The target was a bacterial GIY-YIG domain-containing protein. Its binding site spanned strands, loops and helices, with a patch of aromatic and aliphatic side chains bordered by mostly acidic ones.

Target sequence: MNIKNREKEIEEIVNGVFKIIDKDNIDEIKYDVISRGCPHEPKGLPKNKMGIYMFIYGDRFLKIGRVGNKSNARFVSQHYNPNSSKSNLAKSILKDEDMKDFNLDEKSVGKWIKDECFRIDILVDDSLGIRALSVIESILQYKYKPIYEGFKSQR

The starting binder was a nanobody (VHH): QVKLQQSGGGLVQPGGSLRLSCAASESILSYGMTGWYRQAPGNQRELVATISPFGRIDYADSVKGRFTISRDNAKNTVYLQMNNLEPGDTAVYYCNLKILSARGRVYDYWGQGTQVTVSS

Structure prediction before any mutation:
């Protein structure tokens, strides 16, 4: 597992989108690719930031998503508690029949995610705008094909 | 096809030490949960130790402080160092690898088993 290669790939994607976007002051828009590690503790969104979060187990992306600056609960907590929202990582893991061998339940899955998944965040200034962030997220979804965030489940 | 080849068991006196080895046929140990299990006659197979893809290690309470799991990714091998062995450690020891595939399936591989006997 080469996390530094993943970080470089992600930076290249973000920089590539920045070169395509025709937006005033694009050179002043800052971003950070942050490896939270494994084990990890999530951290809240800084003021005036948007985020993309990525969860990795072994060599596989489990979930990739984005949040605007008003969605801190989704960024910091919802994915670790299966009952916190309609769609989150913890719930997806518990519903996955192929994950039954891990013997996870509602009480253990949140800790398992923190202890066993590597987390990478991308923090971007709000001034980029949510549409551009969604482009970055979509490219990451396409490239890494996360198990729980790919194409719609009715497919 | 992944194969797990075990070695290193045998007969030892109480208080002695053994080192078990489990070599995978492919460079895959960092892609999944690797562990050691053991089964004494008449008992269920029980977990002894695990090492996760990113290096988190867990031990059963009965072996903490005496057993050490380690992984050498360059040699594609996981080890179990067993110190201060007791007659209750007598069992067949199995290495195990659980890998999450690109399609989200869990593949579960087992070694052939290695007898460890601690005779008093």
């Amino acid at each position: 597992m080469n996390i530094k290669n993943r970080e470089k790939e992600i930076e290249e994607i973000v920089n590539g989108v920045f070169k395509i976007i025709d937006k005033d002051n694009i050179d002043e828009i800052k971003y950070d690719v942050i490896s939270r590690g494994c084990p990890h503790e999530p951290k809240g969104l800084p003021k005036n930031k948007m985020g993309i979060y990525m969860f990795i187990y072994g060599d596989r992306f489990l979930k990739i998503g984005r949040v605007g600056n008003k969605s801190n609960a989704r960024f910091v907590s919802q994915h670790y508690n299966p009952n916190s929202s309609k769609s989150n990582l913890a719930k997806s893991i518990l519903k996955d029949e192929d994950m039954k061998d891990f013997n996870l339940d509602e009480k253990s899955v949140g800790k398992w995610i923190k202890d066993e998944c590597f987390r990478i965040d991308i923090l971007v200034d709000d001034s980029l705008g949510i549409r551009a962030l969604s482009v970055i997220e979509s490219i990451l979804q396409y490239k890494y094909k996360p198990i729980y965030e790919g194409f719609k489940s009715q497919r | 096809q992944v194969k797990l080849q075990q070695s290193g068991g045998g007969l030892v006196q109480p208080g002695g030490s053994l080192r078990l080895s489990c070599a995978a046929s492919e460079s895959i140990l960092s892609y999944g949960m690797t562990g050691w299990y053991r089964q004494a006659p008449g008992n269920q197979r029980e977990l002894v130790a695990t090492i996760s893809p990113f290096g988190r290690i867990d031990y059963a309470d009965s072996v903490k402080g005496r057993f050490t799991i380690s992984r050498d990714n360059a040699k594609n091998t996981v080890y179990l160092q067993m110190n201060n062995l007791e007659p209750g450690d007598t069992a067949v020891y199995y290495c195990n690898l659980k890998i999450l595939s690109a399609r989200g399936r869990v593949y579960d591989y087992w070694g052939q088993g290695t007898q460890v006997t601690v005779s008093s």

Residues are numbered sequentially along each chain, not by an antibody scheme. Nothing was measured: the structures were predicted, and a computational model estimated each change in binding from them.

In the starting model, F54 of the binder's CDR2 lay against target M1, C38, I56, Y57, G58 and F118, while binder R56 formed salt bridges with target D115 and E116. CDR1 met target D59, and CDR3 reached target Y57, R60, D98 and I147.

Round 1 tested S52T/P53A in CDR2, where S52 hydrogen-bonded to target E116 and P53 rested on target Y57 and G58. The pair was expected to reduce affinity, so the starting design remained the current lead. No reliable complex was predicted. A branched side chain and the loss of the rigid proline may have disturbed the turn presenting binder F54.

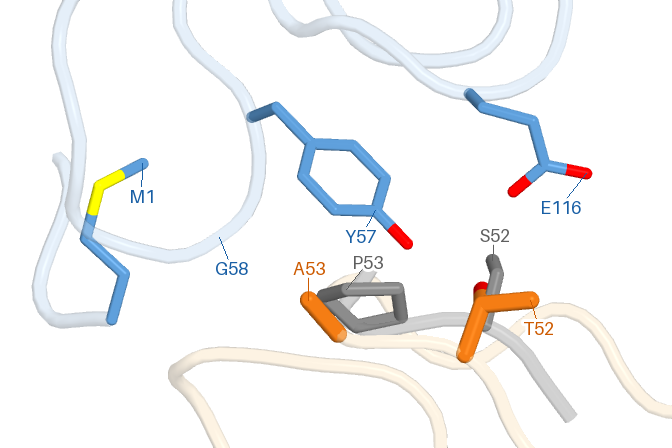
Binder swaps S52T/P53A are shown near target Y57, G58 and E116, with old side chains gray, new ones orange and target residues blue. In every panel, a dashed line is a polar contact in that particular model; the text follows the consensus of the predictions, so the two can differ.

Round 2 introduced F54Y/L100I/G104L. Binder F54 occupied the hydrophobic patch, L100 lay on target Y57, R60 and I147 with a backbone hydrogen bond to R60, and G104 grazed target D96, D98 and I147. Predicted affinity fell, and the binder could not be placed with confidence. Burying a tyrosine hydroxyl could have been costly, although either CDR3 swap might also have been responsible.

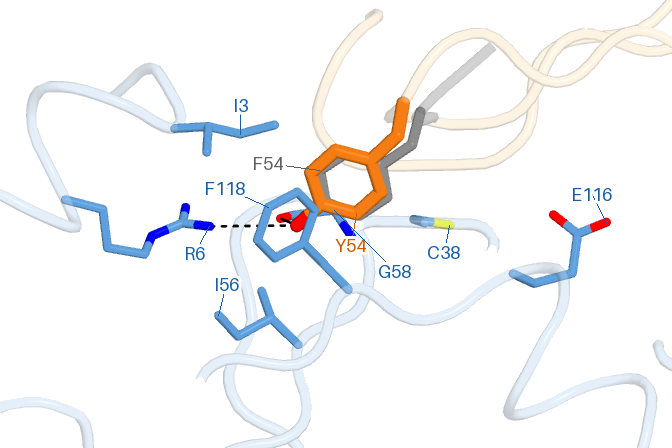
Binder F54Y is shown with target C38, I56, G58 and F118.

Round 3 combined S52G/K98R/G104I, changing the serine bonded to target E116, a lysine at the edge of target D101 and the glycine near target D96. These swaps were also expected to reduce affinity. The binding geometry was uncertain, but glycine has no hydroxyl to offer target E116, and isoleucine may have restricted the CDR3 backbone.

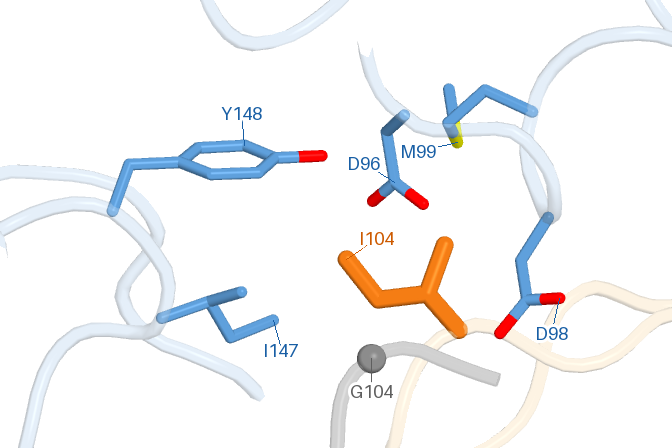
Binder G104I is shown with target D96, D98 and I147.

In round 4, M33L/A102E replaced a CDR1 methionine that brushed target Y57 and E116 and a CDR3 alanine that brushed target R60 and I147. The pair was expected to enhance affinity and was carried forward in the current lead. Binder L33 lightly contacted target Y57 and F102, E102 approached target R60, K145, I147 and R155, and F54 lost its packing on target M1. An acid near basic residues and a leucine near aromatic rings were both plausible gains, but their effects were not separated.

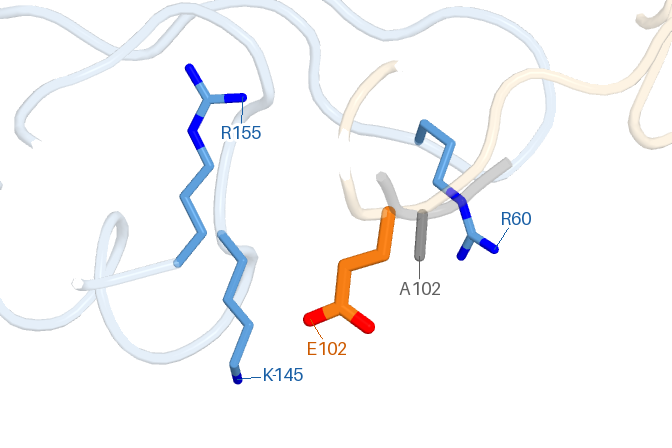
Binder A102E is shown with target R60, K145 and R155.

Round 5 applied G104L/R105I to adjacent CDR3 residues, both in slight contact with target D98. Modelled affinity dropped below that of the current lead, and no dependable pose emerged. Hydrophobic side chains probably suited this acidic edge poorly.

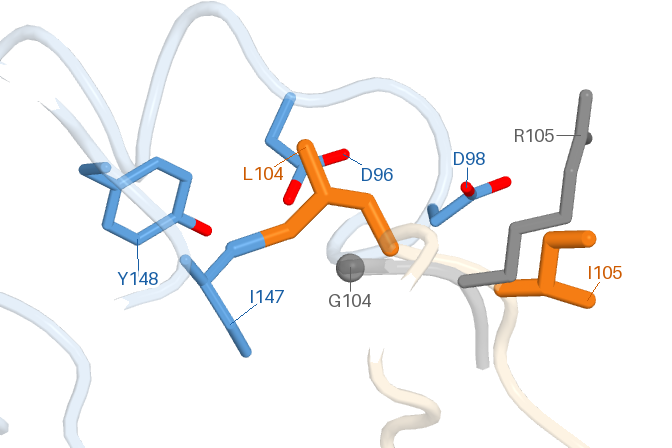
Binder G104L/R105I is shown with target D96, D98, I147 and Y148.

Round 6 tested L33I/L100I/G104Q. Binder L33 had been near target Y57 and F102, L100 had engaged target R60 and I147, and G104 had skimmed target D96 and D98. The combination was expected to reduce affinity sharply. With no trustworthy structure, it could only be inferred that isoleucine's branching near the backbone, or the loss of glycine, distorted the loops.

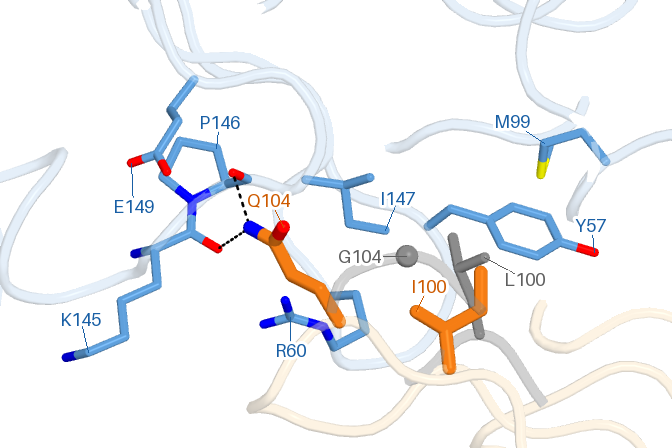
Binder L100I/G104Q is shown with target Y57, R60, K145 and I147.

Round 7 made L33Y/G104S, again changing the leucine near target Y57 and the glycine near target D96. A large loss of affinity was predicted, and the pose was unresolved. Tyrosine may have crowded the target's aromatic rings, and even serine may have limited a turn that glycine allowed.

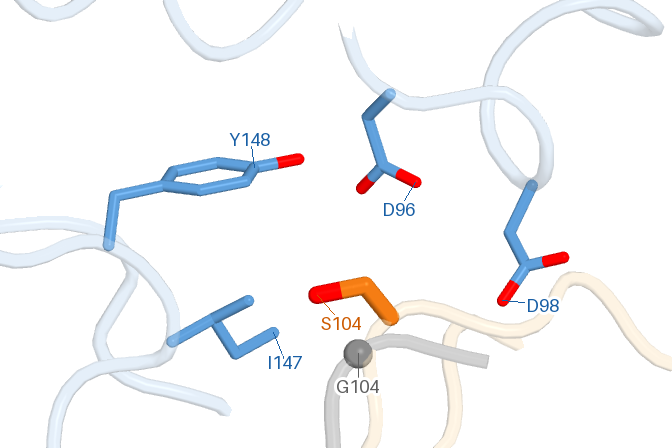
Binder G104S is shown with target D96, D98, I147 and Y148.

In round 8, S52Y/V106L enlarged the serine bonded to target E116 and the CDR3 valine resting on target D98. This was expected to reduce affinity greatly. No firm contacts could be assigned, though either position might have lacked room for a larger side chain.

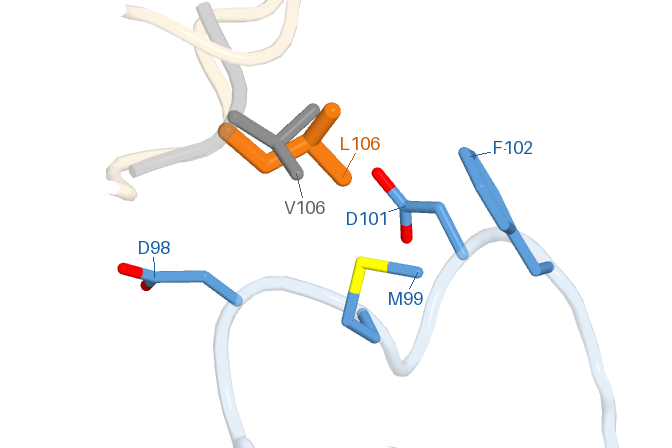
Binder V106L is shown with target D98, M99, D101 and F102.

Round 9 examined S30G/R105K. Binder S30 in CDR1 only grazed target G58, as R105 did target D98. Predicted affinity was essentially unchanged, and the current lead was kept. Binder G30 lightly touched target M1 and G58, K105 stayed loosely beside target D98, and L100 gained packing on target Y57. Exchanging peripheral residues while preserving charge apparently mattered little here.

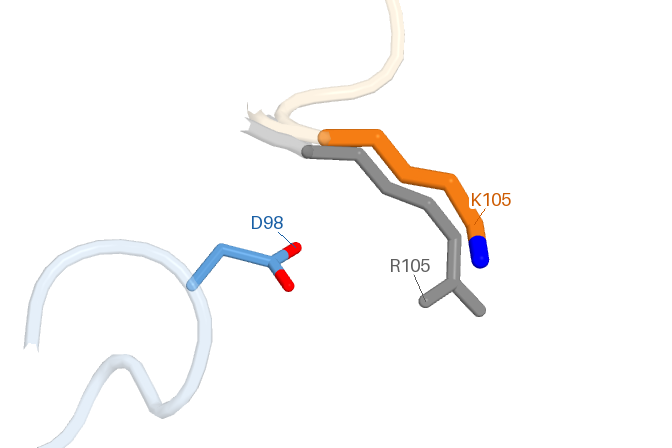
Binder R105K is shown with target D98.

Round 10 introduced S52N/R103Y, replacing the serine partner of target E116 and a CDR3 arginine in marginal contact with target R155. Computed affinity fell steeply, with no convincing bound arrangement. Asparagine can donate hydrogen bonds, but its longer reach may not have matched the serine's geometry; the tyrosine's share was unknown.

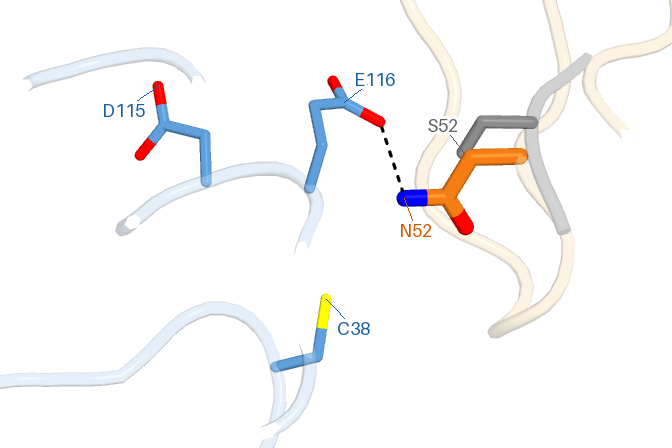
Binder S52N is shown with target C38, D115 and E116.

Round 11 tested I99Y/S101A in CDR3. Binder I99 had no consistent target contact, and S101 brushed target R60 and I147. The swaps were expected to enhance affinity substantially, and this design became the current lead. Binder Y99 hydrogen-bonded to target D59 and R60 and packed against D59. Binder A101 kept the serine's light contacts, and L100 gained packing on target Y57. The tyrosine's reach and hydroxyl offered a likely explanation, although it was not tested apart from S101A.

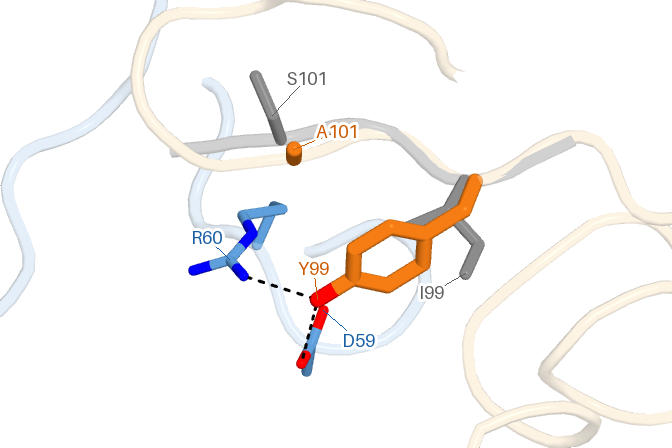
Binder I99Y/S101A is shown with target D59 and R60.

Round 12 combined Y31I/E102G/V106T. Binder Y31 in CDR1 lay on target M1 and D59, E102 was near target R60 and K145, and V106 rested on target D98. The set was expected to reduce affinity. Binder I31 packed against target G58 and D59, and both T106 and R105 gained backbone-mediated hydrogen bonds with target D98. However, binder L100 lost its hydrogen bond and packing with target R60, and R56 lost packing on target E116. These losses, with removal of the glutamate's charge, may have outweighed the gains.

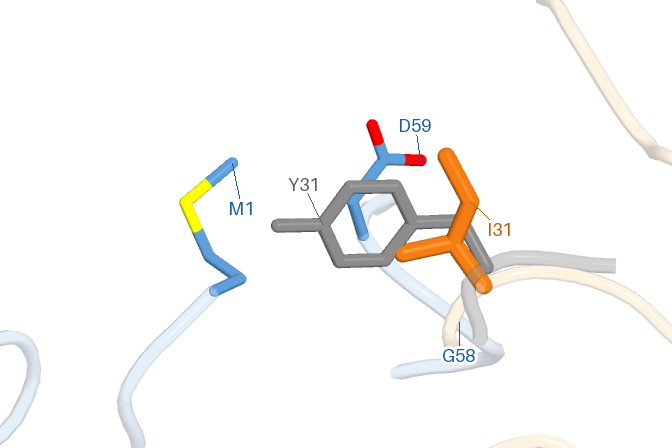
Binder Y31I is shown with target M1, G58 and D59.

In round 13, L33T/R105S replaced the leucine, by then packed against target F102, and the arginine beside target D98. A marked reduction in affinity was predicted. Binder T33 hydrogen-bonded to target Y57 instead, S105 stayed in slight contact with target D98, and Y99 lost its bond and packing with target D59. The new polar contact seemingly could not repay what was lost.

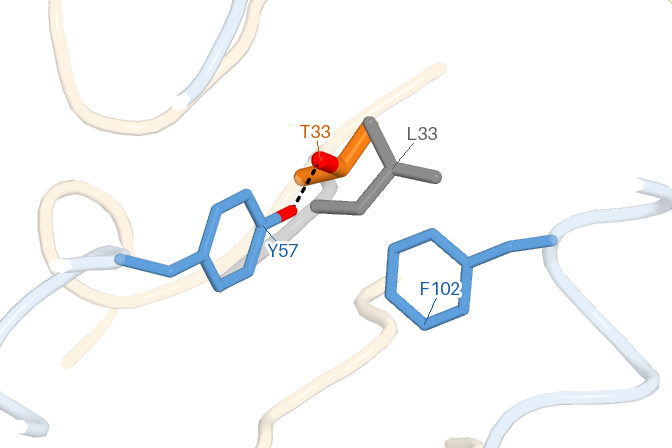
Binder L33T is shown with target Y57 and F102.

Round 14 made L33Y/R105K at the same positions, facing target F102 and D98. These swaps were expected to reduce affinity severely, and the complex could not be modelled reliably. Because R105K had been tolerated in round 9, the bulky tyrosine was the likelier cause.

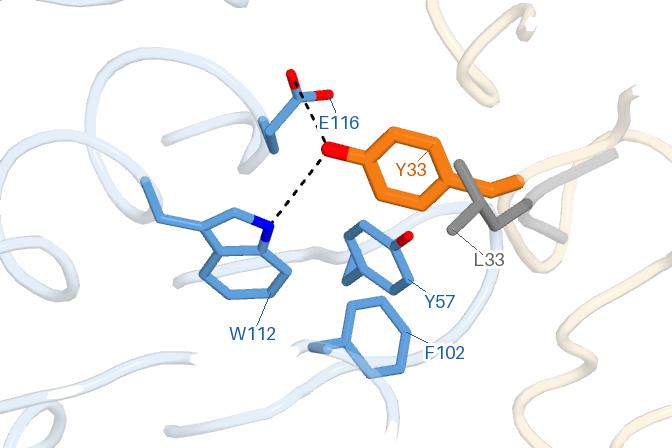
Binder L33Y is shown with target Y57, F102, W112 and E116.

Round 15 tested L29V/G32A/R105K. Neither CDR1 residue had a persistent target contact, and binder R105 still only brushed target D98. The combination was expected to enhance affinity and became the current lead. Binder K105 formed a salt bridge with target D98, V106 gained a backbone hydrogen bond to the same aspartate, and Y31 gained packing on target G58. Binder V29 and A32 made no steady contacts. Since lysine had formed no such bridge in round 9, these swaps or those of round 11 may have helped position the loops.

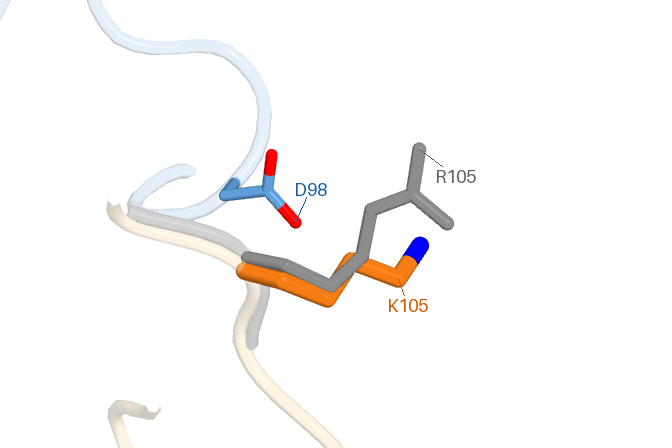
Binder R105K is shown beside target D98.

Round 16 introduced L33W/F54W/V106I. Binder L33 lay against target F102, F54 against target C38, I56, Y57 and F118, and V106 against target D98 and F102. Predicted affinity was far below that of the current lead, and no credible pose was found. Every swap added bulk where side chains already met, suggesting overcrowding.

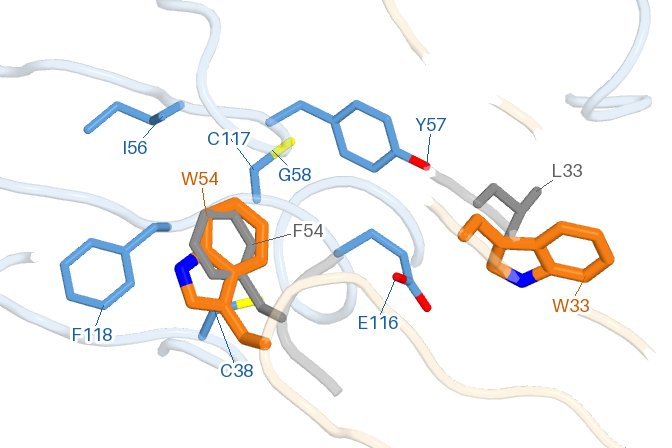
Binder L33W/F54W is shown with target C38, I56, Y57 and F118.

Round 17 applied P53T/K98L/E102L to the proline on target Y57 and G58, the lysine on target D101 and the glutamate near target R60 and K145. The swaps were expected to reduce affinity considerably. Binder T53 kept the proline's contacts, L98 packed against target D101 and F102, and L102 against target R60. Meanwhile, binder F54 lost packing on target Y57, and Y99 lost its hydrogen bond to target D59. Added hydrophobic contact probably failed to offset these losses and the removal of complementary charges.

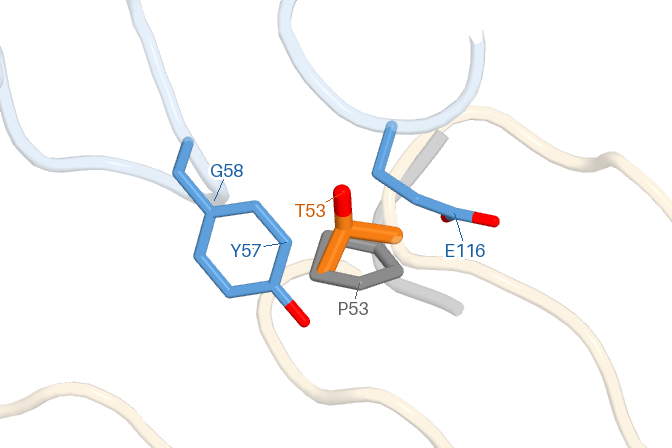
Binder P53T is shown with target Y57, G58 and E116.

The best design came from round 15 and carried L29V/G32A/M33L/I99Y/S101A/A102E/R105K. Its interface was predicted with confidence, and together the swaps were expected to enhance affinity greatly over the start.

Final sequence: QVKLQQSGGGLVQPGGSLRLSCAASESIVSYALTGWYRQAPGNQRELVATISPFGRIDYADSVKGRFTISRDNAKNTVYLQMNNLEPGDTAVYYCNLKYLAERGKVYDYWGQGTQVTVSS

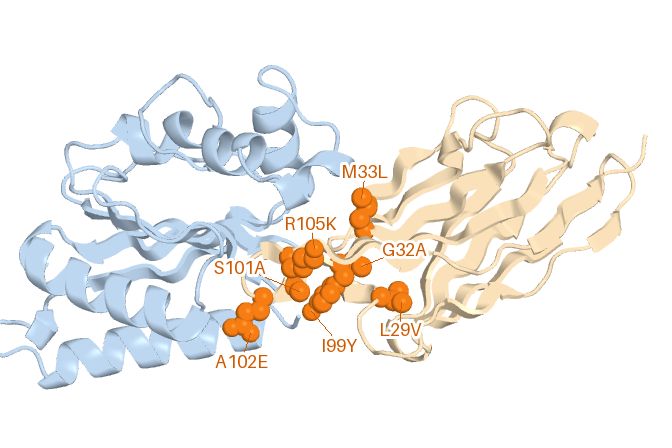
The final complex is shown with the target pale blue, the binder pale orange and side chains that differ from the start as orange spheres.

Overall, the predictions favored a binder with closely fitted hydrophobic side chains: F54 on target C38, I56, Y57 and F118, P53 on target Y57 and G58, L33 on target F102, L100 on target Y57, R60 and I147, and V106 on target D98 and F102. Around these, they favored a small hydroxyl at binder position 52 for target E116, and tyrosines at binder positions 31 and 99, the first packing on target D59 and the second bonding to target D59 and R60. The preferred charges complemented the target, with binder R56 facing target D115 and E116, K98 facing target D101, K105 facing target D98, and E102 near target R60 and K145.

The predictions disfavored designs that replaced binder S52, P53 or G104, enlarged F54 or V106, put isoleucine at position 100, placed aromatic or beta-branched residues at position 33, or traded complementary charges for hydrophobic contact. Because swaps were always tested in combination, each of these preferences remained an inference, best supported at the repeatedly varied binder positions 33, 52 and 104.